# Mutating a nanobody against the transcriptional regulator Xre

The target is Xre, a helix-turn-helix transcriptional regulator from Pseudomonadota. The site is a largely helical surface with adjoining loops, where acidic side chains lie among glutamines and a few hydrophobic and basic residues.

Target sequence: MPRKTDIQAIFQHRLKAARERKSLSQKQLGIQAGMDPFVASTRINRYELGVHQPDLATVQRLADVLEVPTAYLFAGDERLARVILAFDQLSATEKDLLLKKLEAR

Starting nanobody, 119 residues: EVQLVESGGGVVQPGGSLRLSCAASGFNFSSKSMSWVRQAPGKGPEWVSRISYRSYLTYYADSVKGRFTISRDNSKNTLYLQMNSLRPEDTALYYCARWRGGKTPSISSSQGTLVTVSS

Modelled complex:
């Protein structure tokens, strides 16, 4: 039996959470990410169960459909995941101000 | 407040071209997937095209595929629709909207821009 890594478990969790937040079915997500409609649901389900791992190009398309940064899908810490999502919503000025504050500590 | 202002419509002969623009404000445009939707006289809304927020993915209704091109310029908070080889059945009021995933599209209080294709 292949061993699941922490990064695989994080990806499974984040993928499912982001999909549900967008109110997308597994089939809808797969089709929107460019998968053949006949196999879309099966492929997404296998990613969410950890049976298969998508390649990096597929991860980018999934993140793009889900409107999350690619880094969010691999954030193990819940607070870090929330920061990644929140940061993505900031203006360039707000991002710079936040970075200055955090980096001056 | 969220505002979407469409422009670029007009009257054109079949086979002609138009480029629609949608100026966005009141939200982080660069973090949202965007759509064009049209409504012909006496018909319900019809989805036309979508572009993902990173622009890796573009989607088109079968009726416009190969003729229309969606694009965006995040530095100008502007969405575009290049319409080539226009046909009479493309006559409609065109709206832009934020894509809402599995939820029903919302065409809020925008006026849209009218495209009329007639000989």
């Amino acid at each position: 039996m292949p061993r699941k890594t922490d990064i695989q478990a994080i990806f499974q969790h984040r993928l499912k959470a982001a999909r549900e937040r967008k109110s997308l079915s597994q089939k809808q997500l797969g089709i929107q990410a460019g998968m053949d409609p006949f196999v879309a649901s099966t492929r997404i389900n296998r990613y969410e169960l950890g049976v298969h791992q998508p390649d990096l190009a597929t991860v980018q398309r999934l993140a793009d459909v889900l409107e999350v940064p690619t880094a969010y899908l691999f954030a193990g810490d819940e607070r870090l995941a929330r920061v990644i999502l929140a940061f993505d919503q900031l203006s360039a000025t707000e991002k710079d101000l936040l970075l200055k504050k955090l980096e001056a500590r | 407040e969220v505002q979407l202002v469409e422009s670029g419509g007009g009257v054109v002969q079949p086979g002609g071209s138009l480029r629609l623009s949608c100026a966005a404000s009141g939200f982080n445009f660069s973090s949202k997937s965007m759509s064009w939707v049209r409504q012909a006289p006496g018909k319900g809304p019809e989805w036309v095209s979508r572009i993902s927020y990173r622009s890796y993915l573009t989607y088109y209704a079968d009726s416009v595929k190969g003729r229309f091109t969606i694009s965006r310029d995040n530095s100008k908070n502007t969405l575009y629709l290049q319409m080539n080889s226009l046909r009479p059945e493309d006559t409609a009021l065109y709206y832009c909207a934020r894509w809402r995933g599995g939820k029903t599209p919302s065409i809020s209080s925008s006026q849209g821009t009218l495209v009329t294709v007639s000989s």

All structures and binding outcomes here come from prediction, and none has been measured. Numbering is sequential along each chain, not by an antibody scheme. Each step mutates the best binder so far, called the template.

## Step 1: Ser52→Ile

Ser52→Ile is a large predicted setback. The serine hydrogen-bonds to target Asp64, and the mutant has no reliable pose. Isoleucine cannot make that bond and may crowd the carboxylate. The template is unchanged.

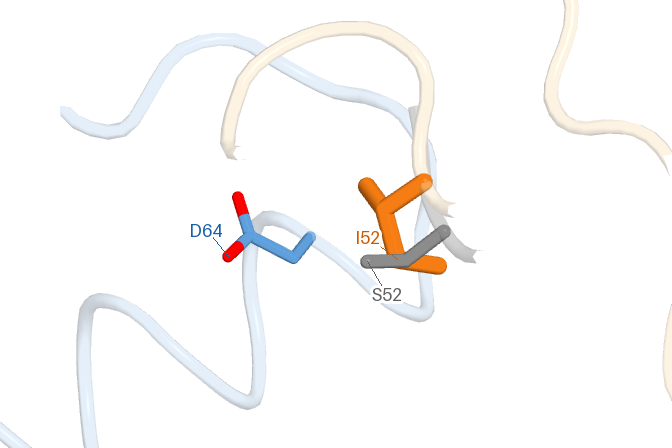
Ser52→Ile beside target Asp64, with the old side chain gray, the new one orange and target residues blue. In every panel, a dashed line is a polar contact in that particular model; the description keeps to bonds found in a majority of the models.

## Step 2: Ser31→Asp, Tyr53→Leu and Leu57→Met

Compared with the template, the binder carrying Ser31→Asp, Tyr53→Leu and Leu57→Met shows a large loss of predicted affinity. In the template, Ser31 hydrogen-bonds to target Gln89 and Leu57 rests against target Arg61. Tyr53 lies on target Asp64 and Glu67 and bonds to the target's Val68 backbone. The mutant cannot be placed with confidence and is dropped, with no single mutation identifiable as the cause.

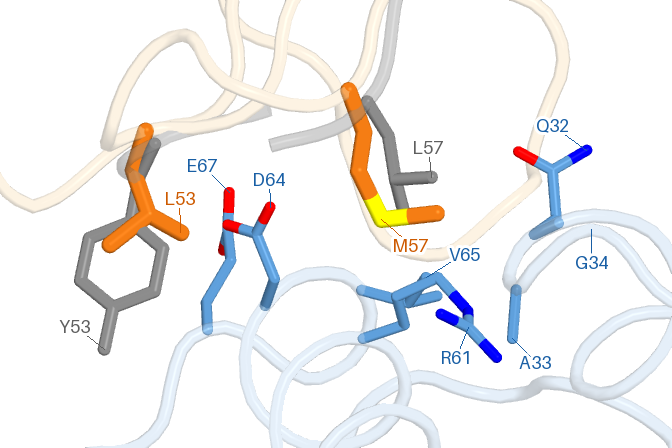
Tyr53→Leu and Leu57→Met, overlaid on the template's pose, near target Arg61, Asp64 and Glu67.

## Step 3: Asn28→Arg, Arg54→Tyr and Gly101→Leu

With Asn28→Arg, Arg54→Tyr and Gly101→Leu, predicted binding is sharply down. Asn28 hydrogen-bonds to the target backbone at Asp88 and Gln89, the Arg54 backbone bonds to target Asp64, and Gly101 grazes target Lys22 and Leu24. No dependable complex emerges to separate the effects, and all three mutations are discarded.

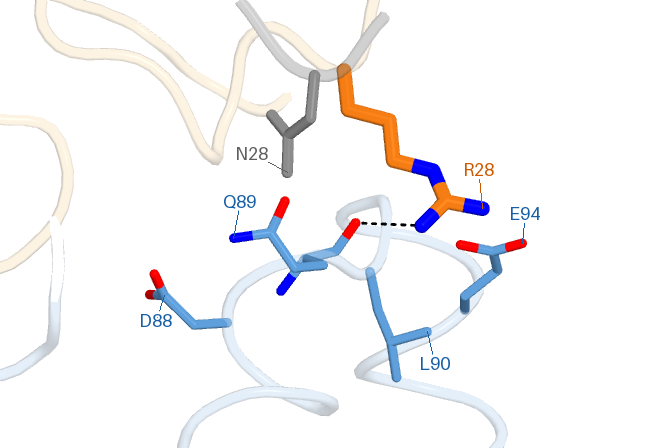
Asn28→Arg near target Asp88 and Gln89.

## Step 4: Tyr53→Asn

Tyr53→Asn is predicted to give a worse binder. Its pose is uncertain, but a short amide probably cannot both cover target Asp64 and Glu67 and reach the target's Val68 backbone, as tyrosine does. Tyr53 stays.

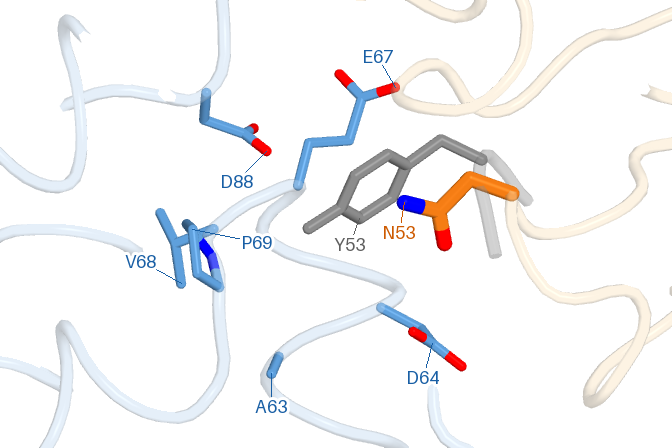
Tyr53→Asn near target Asp64, Glu67 and Val68.

## Step 5: Arg54→Trp

Arg54→Trp greatly weakens modelled binding and leaves the pose unresolved. Arg54 bonds to target Asp64 through its backbone, so that contact alone does not explain the loss. A flexible, positive side chain may suit these acidic surroundings better than a bulky ring. The arginine is kept.

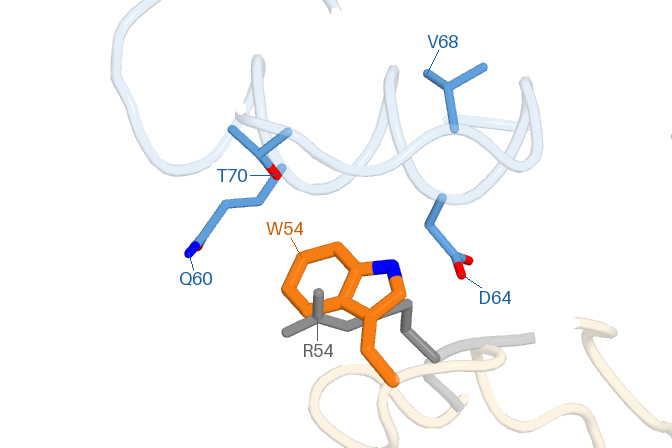
Arg54→Trp near target Gln60, Asp64 and Val68.

## Step 6: Trp99→Tyr

Predicted binding improves after Trp99→Tyr. Tryptophan sits against target Leu24 and Val65. Tyrosine lies against target Gln32, Val65 and Glu67, hydrogen-bonding to that glutamine and to the valine's backbone. It appears to suit this partly polar patch by combining a ring with a hydroxyl.

Nearby, binder Arg50 shifts its hydrogen bond from the side chain of target Gln32 to its backbone. The binder's Gly101 backbone gains a bond to the same glutamine, while binder Tyr59 loses one. This design becomes the template.

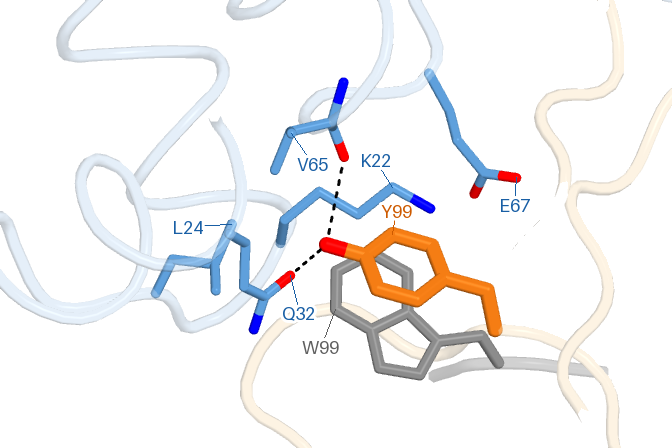
Trp99→Tyr among target Leu24, Gln32, Val65 and Glu67.

## Step 7: Arg50→Ser

Arg50→Ser is a major computed setback. Arginine reaches the backbone of target Gln32, a distance serine is probably too short to span. The mutant has no credible placement and is set aside.

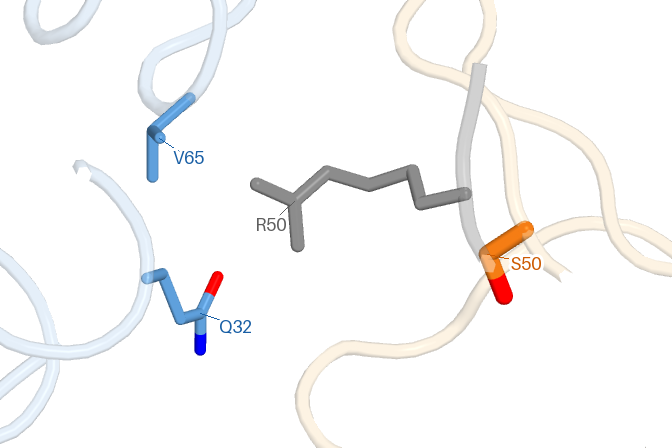
Arg50→Ser near target Gln32 and Val65.

## Step 8: Tyr59→Ser

Relative to the template, the binder carrying Tyr59→Ser shows a steep loss of expected affinity. Tyr59 only brushes target Gln32, Arg61 and Asp64, and the mutant's pose is uncertain, so the contacts do not explain the result. The template stands.

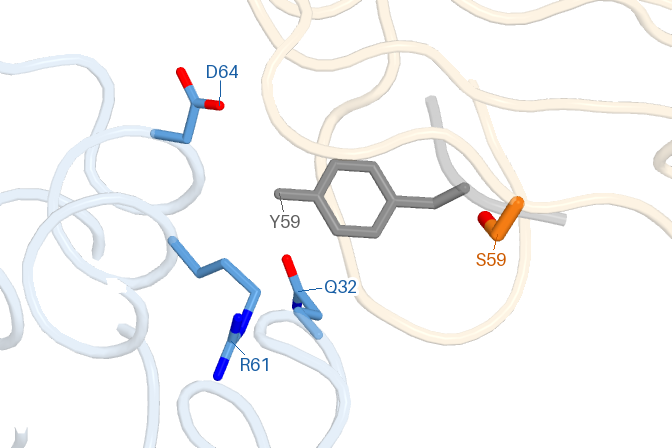
Tyr59→Ser near target Gln32, Arg61 and Asp64.

## Step 9: Tyr53→Arg, Ser55→Gly and Lys103→Ser

For Tyr53→Arg, Ser55→Gly and Lys103→Ser, modelled binding is far down. In this template, Tyr53 lies against target Glu67 and Asp88, hydrogen-bonding to the former's backbone and the latter's side chain. Ser55 bonds to target Asp64, and Lys103 rests on target Ser23. Losing any of these could matter, but no trustworthy pose shows which. The mutations are dropped.

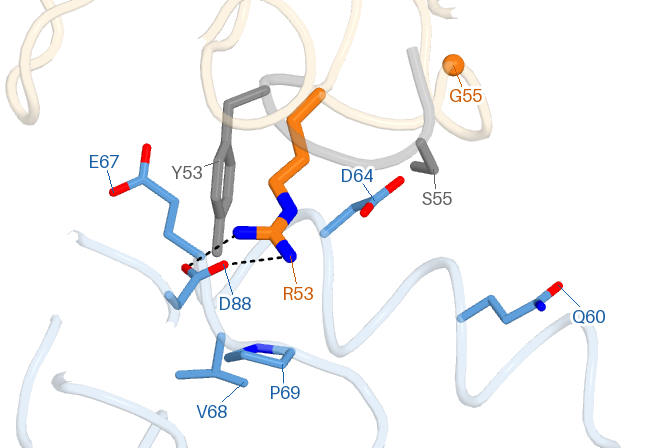
Tyr53→Arg and Ser55→Gly near target Asp64, Glu67 and Asp88.

## Step 10: Ser52→Lys

Ser52→Lys is expected to make a much worse binder. Serine fits against target Asp64, whereas the mutant finds no clear pose despite its complementary charge. Taken with the isoleucine result, this suggests there is room only for a small side chain. Ser52 stays.

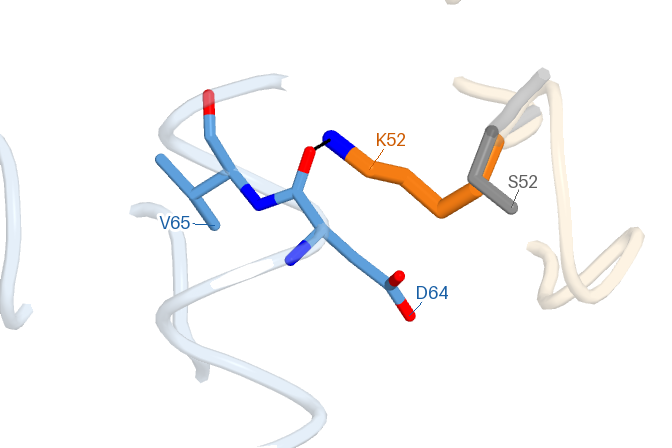
Ser52→Lys beside target Asp64 and Val65.

## Step 11: Tyr53→Thr

Tyr53→Thr severely weakens predicted binding, and the complex is poorly defined. Threonine keeps a hydroxyl but presumably lacks the reach and flat surface to engage target Glu67 and Asp88. The tyrosine is retained.

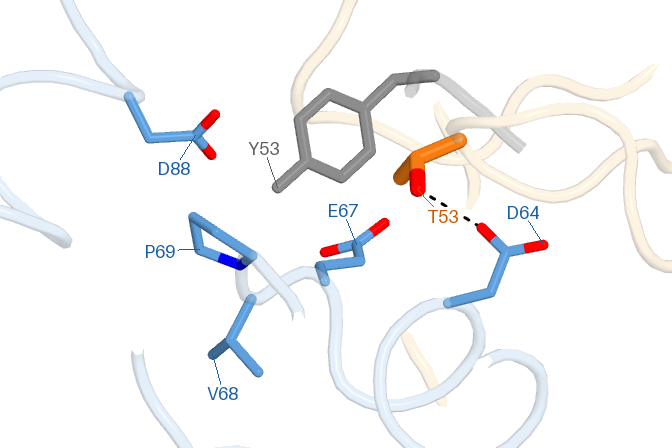
Tyr53→Thr near target Asp64, Glu67 and Asp88.

## Step 12: Arg54→Phe

Computed binding deteriorates sharply after Arg54→Phe. In this template, the arginine rests on target Pro69 and forms a salt bridge with target Asp88. The mutant cannot be positioned reliably and is rejected. As with tryptophan, trading a positive charge for a neutral ring is a plausible cause.

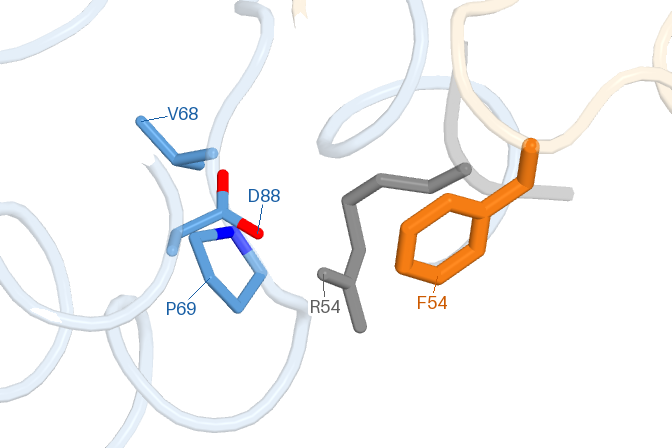
Arg54→Phe, overlaid on the template's pose, near target Val68, Pro69 and Asp88.

## Step 13: Ser33→Thr, Tyr99→Phe and Gly102→Asp

Together, Ser33→Thr, Tyr99→Phe and Gly102→Asp are a large predicted setback. Ser33 hydrogen-bonds to target Glu67 through both backbone and side chain, and Gly102 pairs backbone to backbone with target Lys22. Phenylalanine lacks the hydroxyl that links Tyr99 to target Gln32 and Val65, while the other two mutations add bulk. Without a reliable pose, these possible causes remain entangled. None of the mutations is kept.

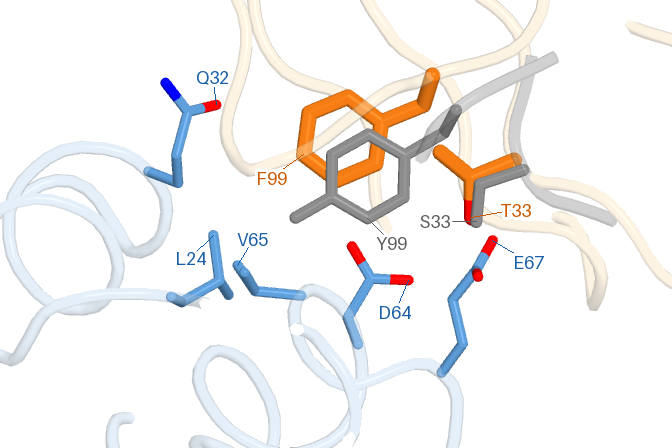
Tyr99→Phe and Ser33→Thr near target Gln32, Val65 and Glu67.

## Step 14: Arg54→Ser, Gly101→Ser and Gly102→Asn

Against the template, the binder carrying Arg54→Ser, Gly101→Ser and Gly102→Asn shows a large loss of modelled affinity. It gives up the arginine that pairs with target Asp88, along with the glycines whose backbones bond to target Gln32 and Lys22. Lost charge or reduced loop flexibility could be responsible, but the pose is unresolved. The template is unchanged.

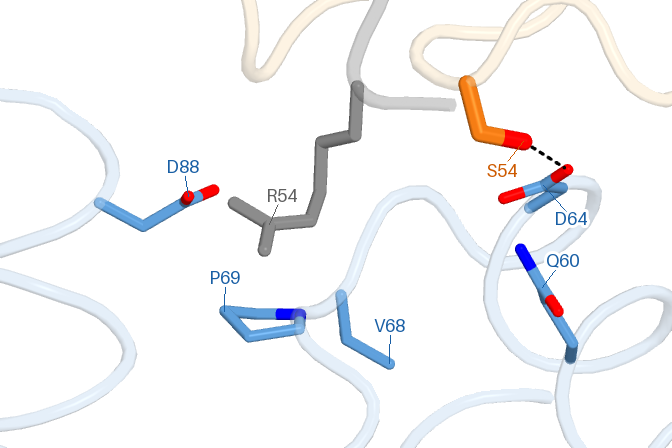
Arg54→Ser near target Asp64, Pro69 and Asp88.

## Step 15: Ser33→Gly, Tyr59→Ser and Thr104→Pro

With Ser33→Gly, Tyr59→Ser and Thr104→Pro, predicted binding is up. Gly33 keeps the backbone hydrogen bond to target Glu67 but loses the side-chain one. Ser59 makes no lasting target contact, nor does either residue at position 104. Elsewhere, binder Lys32 settles against target Glu67 and binder Tyr53 against target Asp64, while binder Arg50 trades its hydrogen bond to target Gln32 for packing.

Glycine may give its neighbours room to settle, but no mutation can be credited individually. Tyr59→Ser is strongly unfavourable alone, so its effect appears to depend on context. All three enter the template.

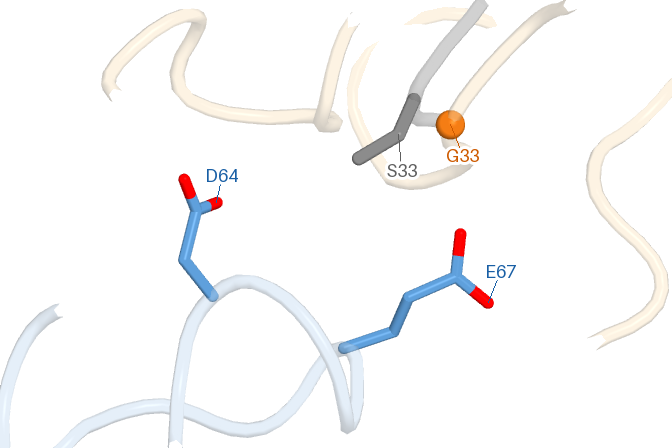
Ser33→Gly near target Asp64 and Glu67.

## Step 16: Leu57→Val

Leu57→Val is predicted to give a better binder. Leucine lies against target Ala33 and Arg61, whereas valine meets target Arg61 and Val65. Binder Tyr53 also regains its hydrogen bond to target Asp88. The shorter, branched side chain may fit this nonpolar patch more snugly. The mutation is carried forward.

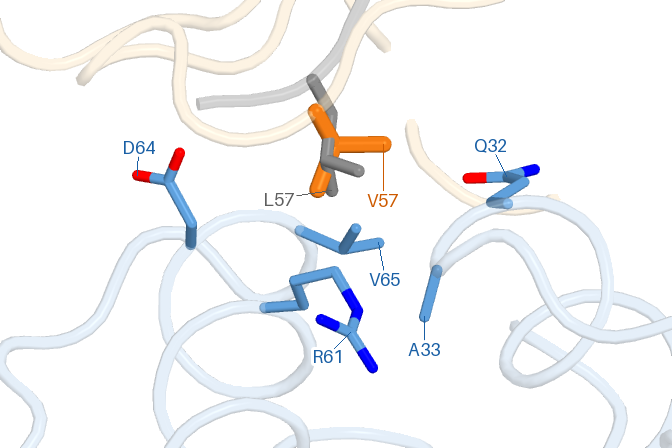
Leu57→Val among target Ala33, Arg61 and Val65.

## The design with Ser33→Gly, Leu57→Val, Tyr59→Ser, Trp99→Tyr and Thr104→Pro

The best design carries these five mutations and is predicted to bind far better than the starting nanobody, with a confidently modelled interface.

Final sequence: EVQLVESGGGVVQPGGSLRLSCAASGFNFSSKGMSWVRQAPGKGPEWVSRISYRSYVTSYADSVKGRFTISRDNSKNTLYLQMNSLRPEDTALYYCARYRGGKPPSISSSQGTLVTVSS

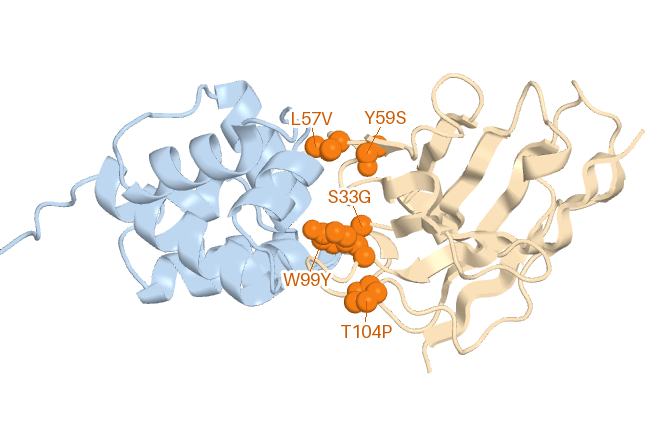
The final complex, with the target pale blue, the binder pale orange and the side chains that differ from the start as orange spheres.

## What Xre wants from a binder

The predictions favour a binder that engages the target's acidic Asp64, Glu67 and Asp88. On the binder, this means a small polar residue at 52, a tyrosine at 53 for packing and hydrogen bonding, and an arginine at 54 to pair with target Asp88. Binder Tyr56 covers target Gln60 and Asp64, while binder Lys32 and the Gly33 backbone hold target Glu67.

Around target Gln32, Arg61 and Val65, the models prefer binder tyrosine over tryptophan at 99, valine over leucine at 57, and arginine over serine at 50. Binder Asn28 and Ser31 bond to target Gln89, and the binder's Gly101 and Gly102 backbones to target Gln32 and Lys22, although none of these four is tested alone.

The predictions argue against larger side chains at binder position 52, non-aromatic replacements at 53 and aromatic rings at 54. They accept serine at 59 in company with Gly33 and Pro104, but not on its own.